# Mutating a nanobody against a Deinococcus metal-dependent hydrolase

Target, a metal-dependent hydrolase from Deinococcus: MTRGELLVTVKRQERAETVVTRWMRQRAAAVLTERMQVCLERVAPFSIQHDGAFQLRRMTTRWGSCTRGGRLIFNPLLVQAPKDCIDYVLIHELCHTRDFGHSSSYYALLGRILPGWKQLRSRLNRVVEMTHHVSPG

Starting nanobody binder, numbered sequentially along the chain: QVQLVESGGGLVQPGGSLRLSCVASGFTISDYSMNWFRQAPGKEREFVAGVFVNGGSTYYADSVKGRFTVSRDDAKNTVYLQMNSLKPEDTGVYYCKRTVPGSPDELWGQGTQVTVSS

The two are predicted to dock like this:
Amino acid sequence: MTRGELLVTVKRQERAETVVTRWMRQRAAAVLTERMQVCLERVAPFSIQHDGAFQLRRMTTRWGSCTRGGRLIFNPLLVQAPKDCIDYVLIHELCHTRDFGHSSSYYALLGRILPGWKQLRSRLNRVVEMTHHVSPG
Amino acid sequence: QVQLVESGGGLVQPGGSLRLSCVASGFTISDYSMNWFRQAPGKEREFVAGVFVNGGSTYYADSVKGRFTVSRDDAKNTVYLQMNSLKPEDTGVYYCKRTVPGSPDELWGQGTQVTVSS
Repeated sequence: MTRGELLVTVKRQERAETVVTRWMRQRAAAVLTERMQVCLERVAPFSIQHDGAFQLRRMTTRWGSCTRGGRLIFNPLLVQAPKDCIDYVLIHELCHTRDFGHSSSYYALLGRILPGWKQLRSRLNRVVEMTHHVSPG
Repeated sequence: QVQLVESGGGLVQPGGSLRLSCVASGFTISDYSMNWFRQAPGKEREFVAGVFVNGGSTYYADSVKGRFTVSRDDAKNTVYLQMNSLKPEDTGVYYCKRTVPGSPDELWGQGTQVTVSS
């Protein structure tokens, strides 16, 4: 609990966070690849065509994003959420590859693919509150 | 040098078939998701078919589902696209793509031309 303990803890925490971050990224890539297969099958009837490629990026306020060119980006911490919440985020971003600029049209599409999406969003928001203070620091 | 080389394109009549090959060198395809894209003149590249890493599922664009089959042969380090019941709309340059899960890294082949014309 002394200052010496804090210095040793910070040094160990930095290396442990690096190793954990590498493990978490490898884990996230594997989990999200598996869930992407499921989600691509689910969105296919709605004319959403995507190769399933994505990159991982730590983001402080988002679980996922879609660039204008259709590149998908996910927070590696997303894999700590329940499976149905993970699928919600994947489908949310996949929908943006087809309906990027129309808010009402977008939610109509999302609602057809995932009728219970509002409940999933609410549950995911509670997960964010629980993990909000996890920072790479 | 890592690279992907596509082959098997050509001129074919509507209703015909072609089998495309994508041979990888400098890496082992078993560790990657492998995809086919195509590009018609004046259009953006579009996704056609893919096979996920580690014997994962195959998936297809709606326009080719039921007509095209993607497969892999790890012993030959090769991905195939069997194209049946070809239509003029299938005309374009077909590209093989390697995807690294969770990474922005992309590797593309140079493409092979498929022309479906009566």

All structures and binding effects here were computed, and it would take experiments to confirm them.

## 1. Binder positions 59 and 97

In summary, tyrosine 59 to asparagine with lysine 97 to arginine moved predicted binding upward. In CDR2, Tyr59 had rested against the target's Leu40 and Asp51 and hydrogen-bonded to the Asp51 backbone. The smaller Asn59 bonded to the backbone of the neighbouring His50 instead. In CDR3, Arg97 kept the lysine's salt bridge to Asp51 and also lay against that residue, as its broad, flat charged group allows. Either mutation could have supplied the gain, and both entered the working design.

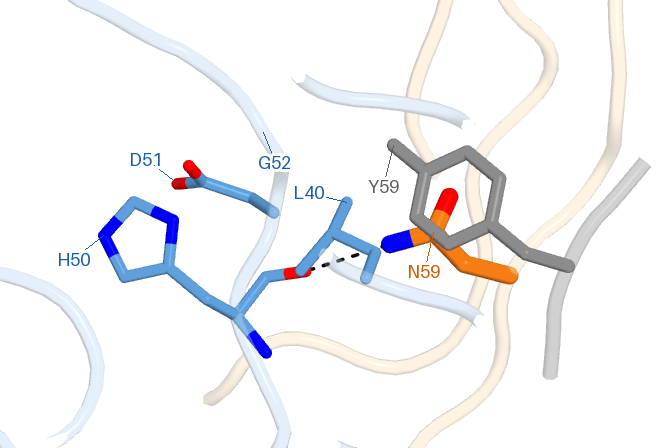
Tyrosine 59 to asparagine beside the target's Leu40, His50, Asp51 and Gly52, with the old side chain gray, the new one orange and target residues blue. Dashes in these pictures mark polar contacts in a single prediction; the text follows the consensus of the predictions, so the two can differ.

## 2. Binder positions 103 and 104

When the binder underwent serine 103 to asparagine and proline 104 to serine, its complex was predicted to form far less readily. Locally, these CDR3 mutations changed little: position 103 still grazed the target's Phe54 and Gln55, and position 104 still leaned on Gln55. In CDR2, however, Phe52 lost contact with target Thr33, and Ser57 lost a backbone hydrogen bond to target Gln37. An altered CDR3 may have shifted the whole binder. Neither mutation was kept.

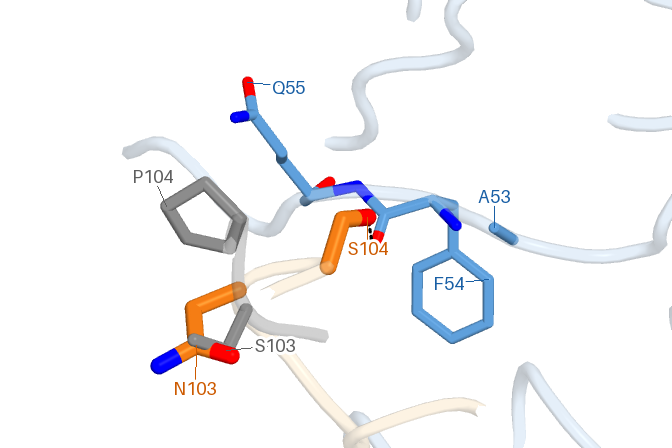
Proline 104 to serine and serine 103 to asparagine, with the target's Ala53, Phe54 and Gln55.

## 3. Binder position 102

Consider glycine 102 to leucine, which hurt predicted binding badly. Gly102 in CDR3 had formed backbone-to-backbone hydrogen bonds with the target's Phe54 and Leu56, where a loop runs into a strand. With leucine, the binder could not be reliably placed on the target. Such pairing brings two main chains very close, so a side chain probably either found no room or disfavoured the backbone shape that glycine allowed. The working design kept its glycine.

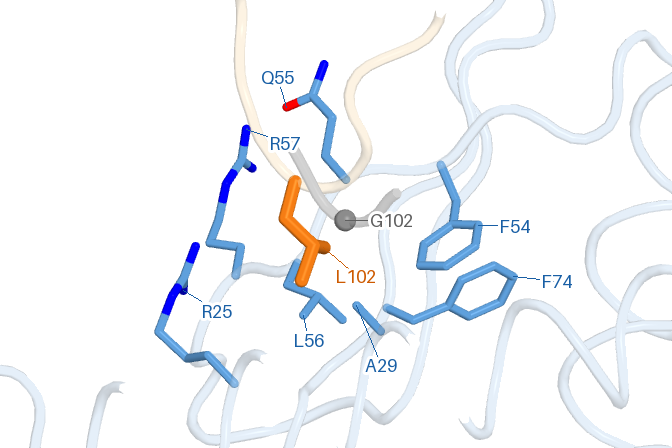
Glycine 102 to leucine, overlaid on the earlier pose, near target residues including Phe54, Gln55 and Leu56.

## 4. Binder positions 52 and 102

What phenylalanine 52 to proline and glycine 102 to tyrosine produced was much weaker predicted binding. No dependable arrangement of the complex emerged. The binder's Phe52 had covered Thr33, Met36, Gln37 and Leu40 on a target helix, along with Gly52 in a target loop. Proline could hardly have spanned that largely nonpolar patch, while tyrosine put a bulky ring at the backbone pairing. Either might have been enough, and both were discarded.

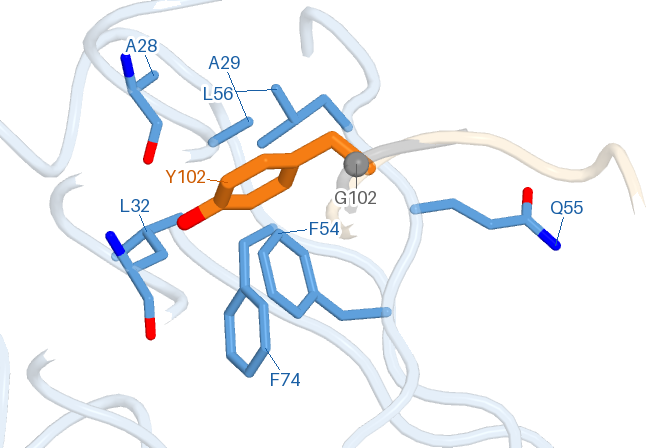
Glycine 102 to tyrosine, superimposed on the earlier pose, with target residues including Ala29, Phe54 and Leu56.

## 5. Binder positions 52 and 57

For phenylalanine 52 to leucine with serine 57 to glycine, the direction of predicted binding was steeply downward. The binder's position on the target became uncertain. Leucine preserved the hydrophobic character of Phe52 but lacked its flat ring, and glycine removed the hydroxyl from Ser57, a hydrogen-bonding partner of target Gln37. The pair plausibly loosened two holds on the same helix, and the working design stayed unchanged.

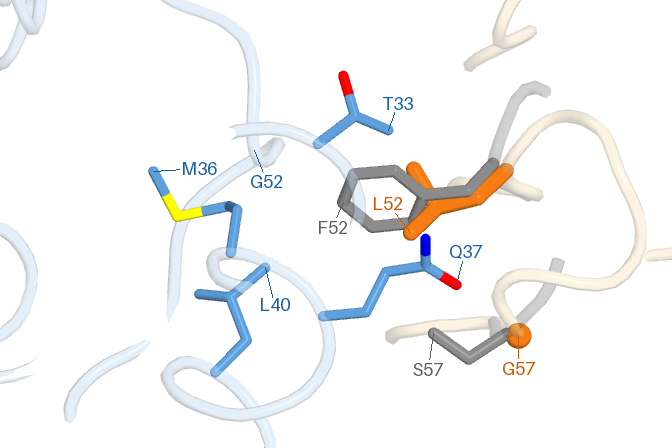
Phenylalanine 52 to leucine and serine 57 to glycine, placed on the earlier pose beside the target's Thr33, Met36, Gln37, Leu40 and Gly52.

## 6. Binder position 33

Once the binder underwent serine 33 to threonine, the complex was expected to form more readily. Neither residue at this CDR1 position touched the target consistently, so the contacts did not explain the gain. Threonine's branched side chain may have steadied the surrounding loops, though that was conjecture. Thr33 joined the working design.

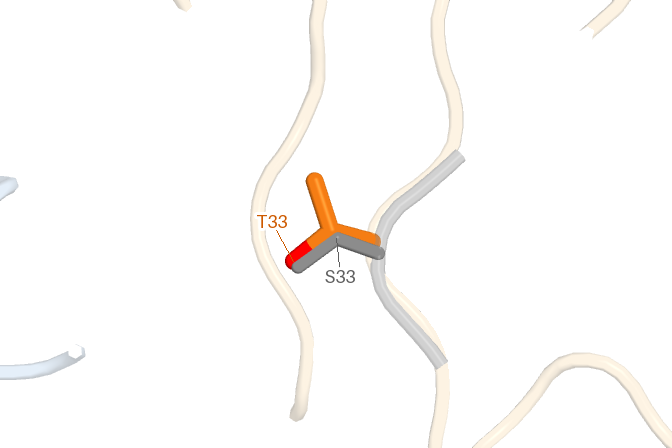
Serine 33 to threonine, with no target residue near enough to be drawn.

## 7. Binder positions 101 and 104

Take proline 101 to tryptophan together with proline 104 to threonine, which greatly hurt predicted binding. Pro101 had brushed the target's Ala29, Thr33 and Phe54, and Pro104 had sat against Gln55. The mutant had no well-defined binding mode. Removing both prolines may have relaxed the loop around Gly102, or the large tryptophan may have crowded the target. Both prolines remained in the working design.

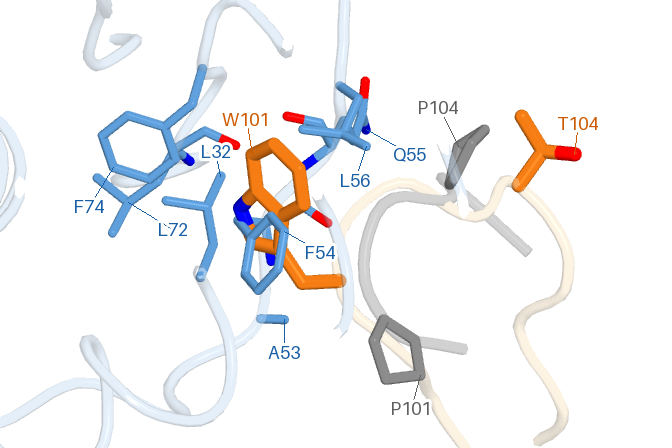
Proline 101 to tryptophan and proline 104 to threonine, laid over the earlier pose, near target residues including Phe54, Gln55 and Leu56.

## 8. Binder positions 52 and 100

Phenylalanine 52 to isoleucine with valine 100 to threonine gave far weaker binding in the prediction. The model could not settle on a placement for the binder. Val100 in CDR3 had only skimmed target Phe54, whereas Phe52 had made broad contact with the helix. That made loss of the ring the likelier cause, although the mutations were not separated. Neither was adopted.

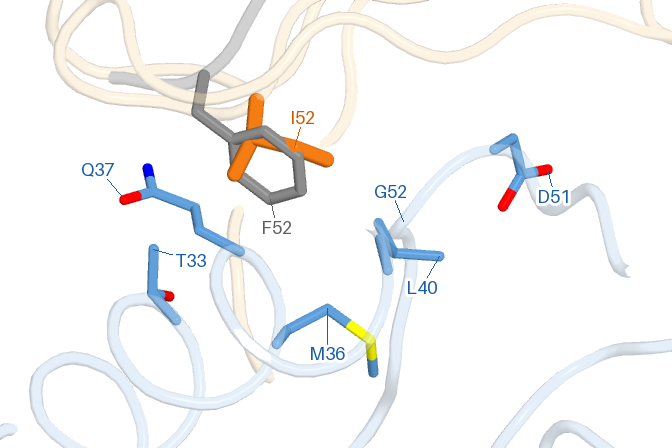
Phenylalanine 52 to isoleucine among the target's Thr33, Met36, Gln37, Leu40, Asp51 and Gly52.

## 9. Binder positions 57 and 102

The net effect of serine 57 to valine and glycine 102 to leucine was a sharp fall in predicted binding. The mutant lacked a trustworthy docked structure. Valine had no hydroxyl to offer target Gln37, but Leu102 had already been highly damaging alone, so this result said little about position 57. The pair was dropped.

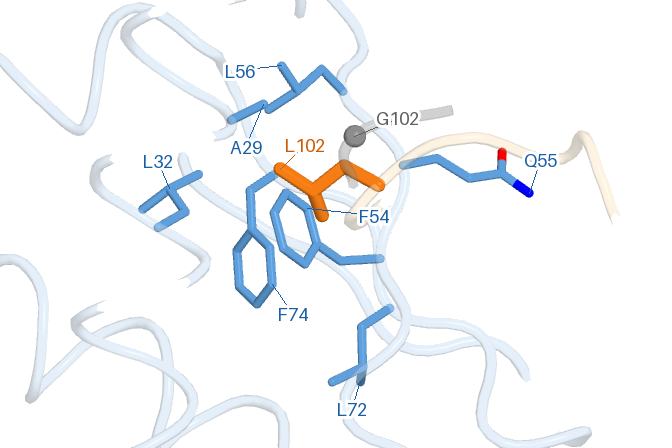
Glycine 102 to leucine, set on the earlier pose, with target residues including Ala29, Leu32, Phe54 and Leu56.

## 10. Binder positions 100 and 104

With valine 100 to arginine and proline 104 to alanine, the complex was predicted to form more readily. Arg100 made only glancing contact with target Phe54, as valine had, and Ala104 kept the proline's contact with Gln55. Nearby, the binder's Thr99 regained a contact with target Ala53 seen in the starting design. CDR3 may have settled into a better fit, but neither mutation could be credited alone. Both were carried forward.

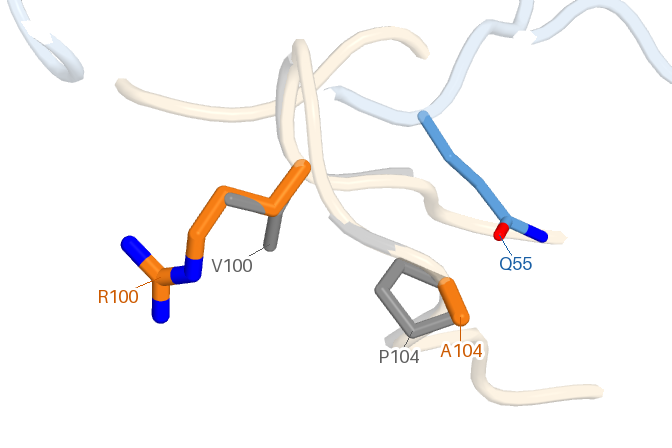
Proline 104 to alanine and valine 100 to arginine, shown with the target's Gln55.

## 11. Binder positions 35 and 97

Now consider asparagine 35 to tryptophan with arginine 97 to tyrosine, which severely hurt predicted binding. Asn35 in CDR1 had lightly touched target Asp51, the salt-bridge partner of Arg97. No convincing complex was obtained for the mutant. Two large neutral rings probably crowded this acidic residue while depriving it of a countercharge. The working design retained Asn35 and Arg97.

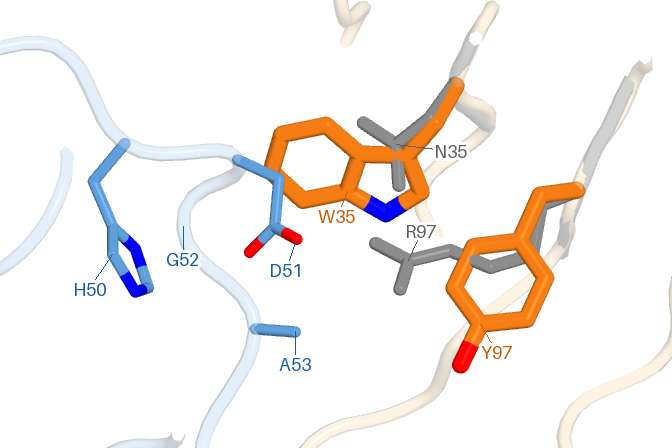
Arginine 97 to tyrosine and asparagine 35 to tryptophan, overlaid on the earlier pose beside the target's His50, Asp51, Gly52 and Ala53.

## 12. Binder positions 59 and 102

What came of asparagine 59 to tyrosine and glycine 102 to alanine was much weaker computed binding. The binder's orientation was left unresolved. The first mutation removed the asparagine that had bonded to the target's His50 backbone, but tyrosine had been compatible with docking in the starting design. Suspicion therefore fell on Ala102, where even a methyl group might have disrupted the backbone pairing. Neither mutation was retained.

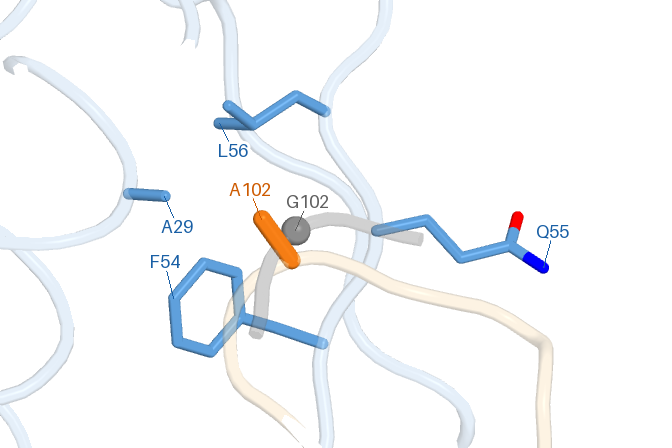
Glycine 102 to alanine next to the target's Ala29, Phe54, Gln55 and Leu56.

## 13. Binder positions 97 and 104

In short, arginine 97 to lysine with alanine 104 to histidine sent predicted binding far downward. Yet Lys97 kept the salt bridge to target Asp51, and His104 still lay against target Gln55. The binder even added contacts, from Asn35 to Asp51 and from Pro101 to target Phe54. The contacts thus failed to account for the decline, a reminder that more contact need not mean a better design. The working design stood.

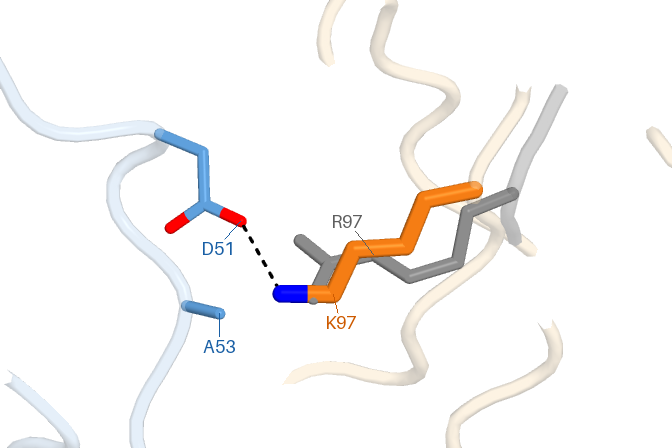
Arginine 97 to lysine, with the target's Asp51 and Ala53.

## 14. Binder positions 53 and 102

After valine 53 to tryptophan and glycine 102 to alanine, the complex was expected to form much less readily. The binder found no reliable seat on the target. Val53 in CDR2 had only just reached target Thr33, and tryptophan may have been too large there. However, every mutant lacking Gly102 had fared this way, so the alanine could have been sufficient. Both mutations were set aside.

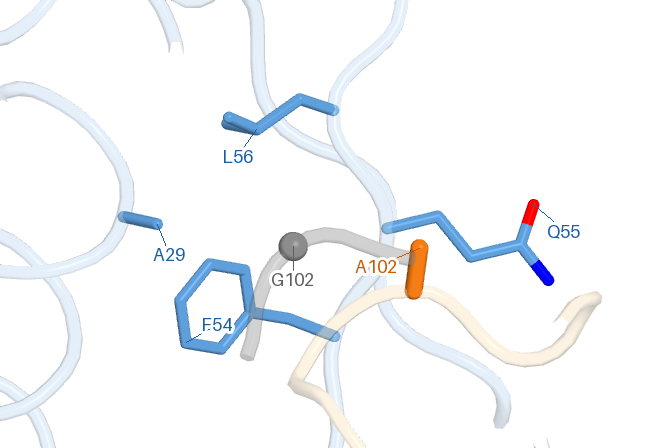
Glycine 102 to alanine, superimposed on the earlier pose near the target's Ala29, Phe54, Gln55 and Leu56.

## 15. Binder positions 52 and 97

Take phenylalanine 52 to tyrosine with arginine 97 to serine, which did great harm to predicted binding. How the mutant met the target was unclear. Tyrosine kept the ring but brought a hydroxyl to the patch around target Met36 and Leu40, while the short, neutral serine could not form a salt bridge with target Asp51. The lost charge offered a ready explanation, so tyrosine's own effect remained open. Neither was kept.

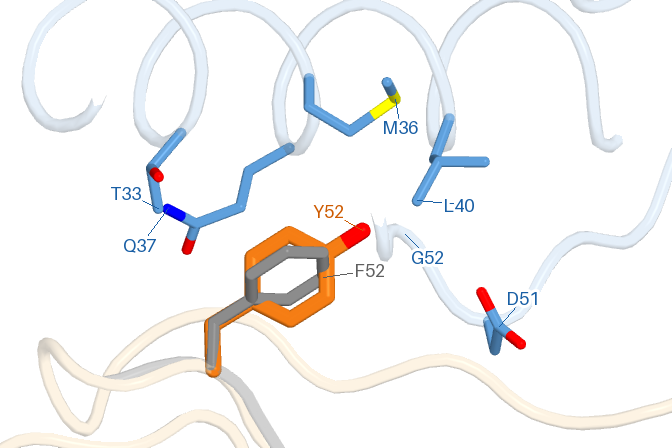
Phenylalanine 52 to tyrosine, placed on the earlier pose among target residues including Met36, Gln37 and Leu40.

## 16. Binder position 97

What arginine 97 to lysine produced on its own was essentially unaltered predicted binding. The salt bridge to target Asp51 persisted, and the binder's Asn35 moved into contact with Asp51. Either positive side chain apparently served. This pointed to His104 as the liability in mutant 13, alone or in combination with lysine. It also hinted that Asn59 had mattered more in mutant 1, although the background differed. The working design kept Arg97.

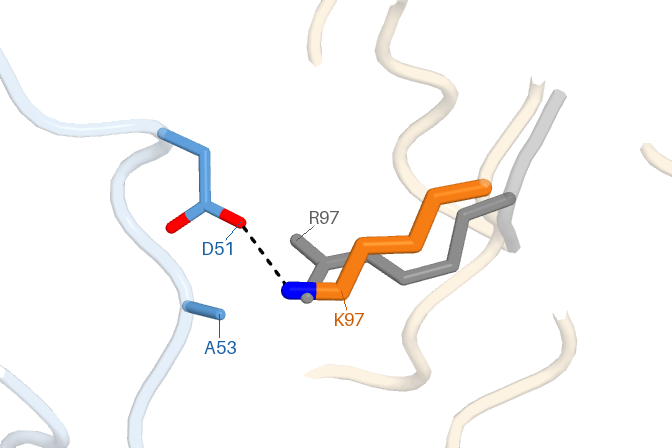
Arginine 97 to lysine beside the target's Asp51 and Ala53.

## What the target wanted from a binder

The best design overall was mutant 10: QVQLVESGGGLVQPGGSLRLSCVASGFTISDYTMNWFRQAPGKEREFVAGVFVNGGSTNYADSVKGRFTVSRDDAKNTVYLQMNSLKPEDTGVYYCRRTRPGSADELWGQGTQVTVSS

It differed from the start at Thr33, Asn59, Arg97, Arg100 and Ala104. Its predicted binding was far better, and its interface was modelled with confidence.

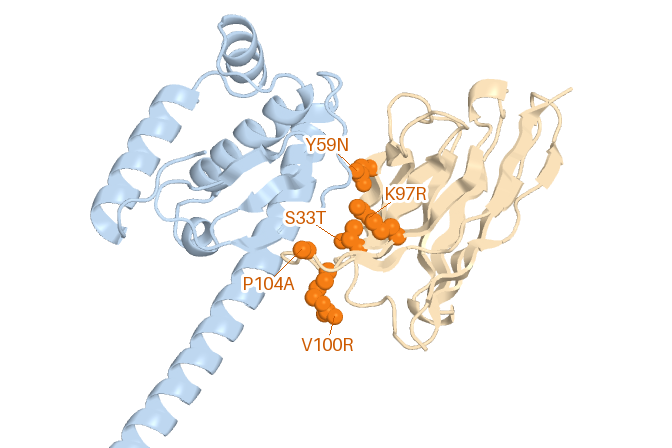
The whole final complex, with the target pale blue, the binder pale orange and side chains that differ from the start as orange spheres.

Most clearly, the predictions favoured glycine at binder position 102, whose backbone paired with the target's Phe54 and Leu56, supported by a backbone bond from Ser103 to Phe54. On either side, Thr99 met target Ala53 and Ala104 met target Gln55.

At the target's acidic loop, they favoured a positive charge at binder position 97, arginine or lysine, facing Asp51. The binder's framework residues Phe37 and Phe47 lay against this loop, while its Asn59 and Asp62 hydrogen-bonded to the target's His50 backbone and Gln49, respectively.

On the target helix, they favoured phenylalanine at binder position 52 over Met36 and Leu40, with the small polar Asn54 and Ser57 hydrogen-bonding to target Gln37. Every replacement of Phe52 fared poorly, though always alongside another mutation. Binder Thr33, and Arg100 paired with Ala104, were also favoured despite making no new direct contacts.

The predictions argued against adding a side chain at 102, neutralizing 97, replacing Phe52 or placing histidine at 104, with only leucine at 102 shown to be harmful in isolation.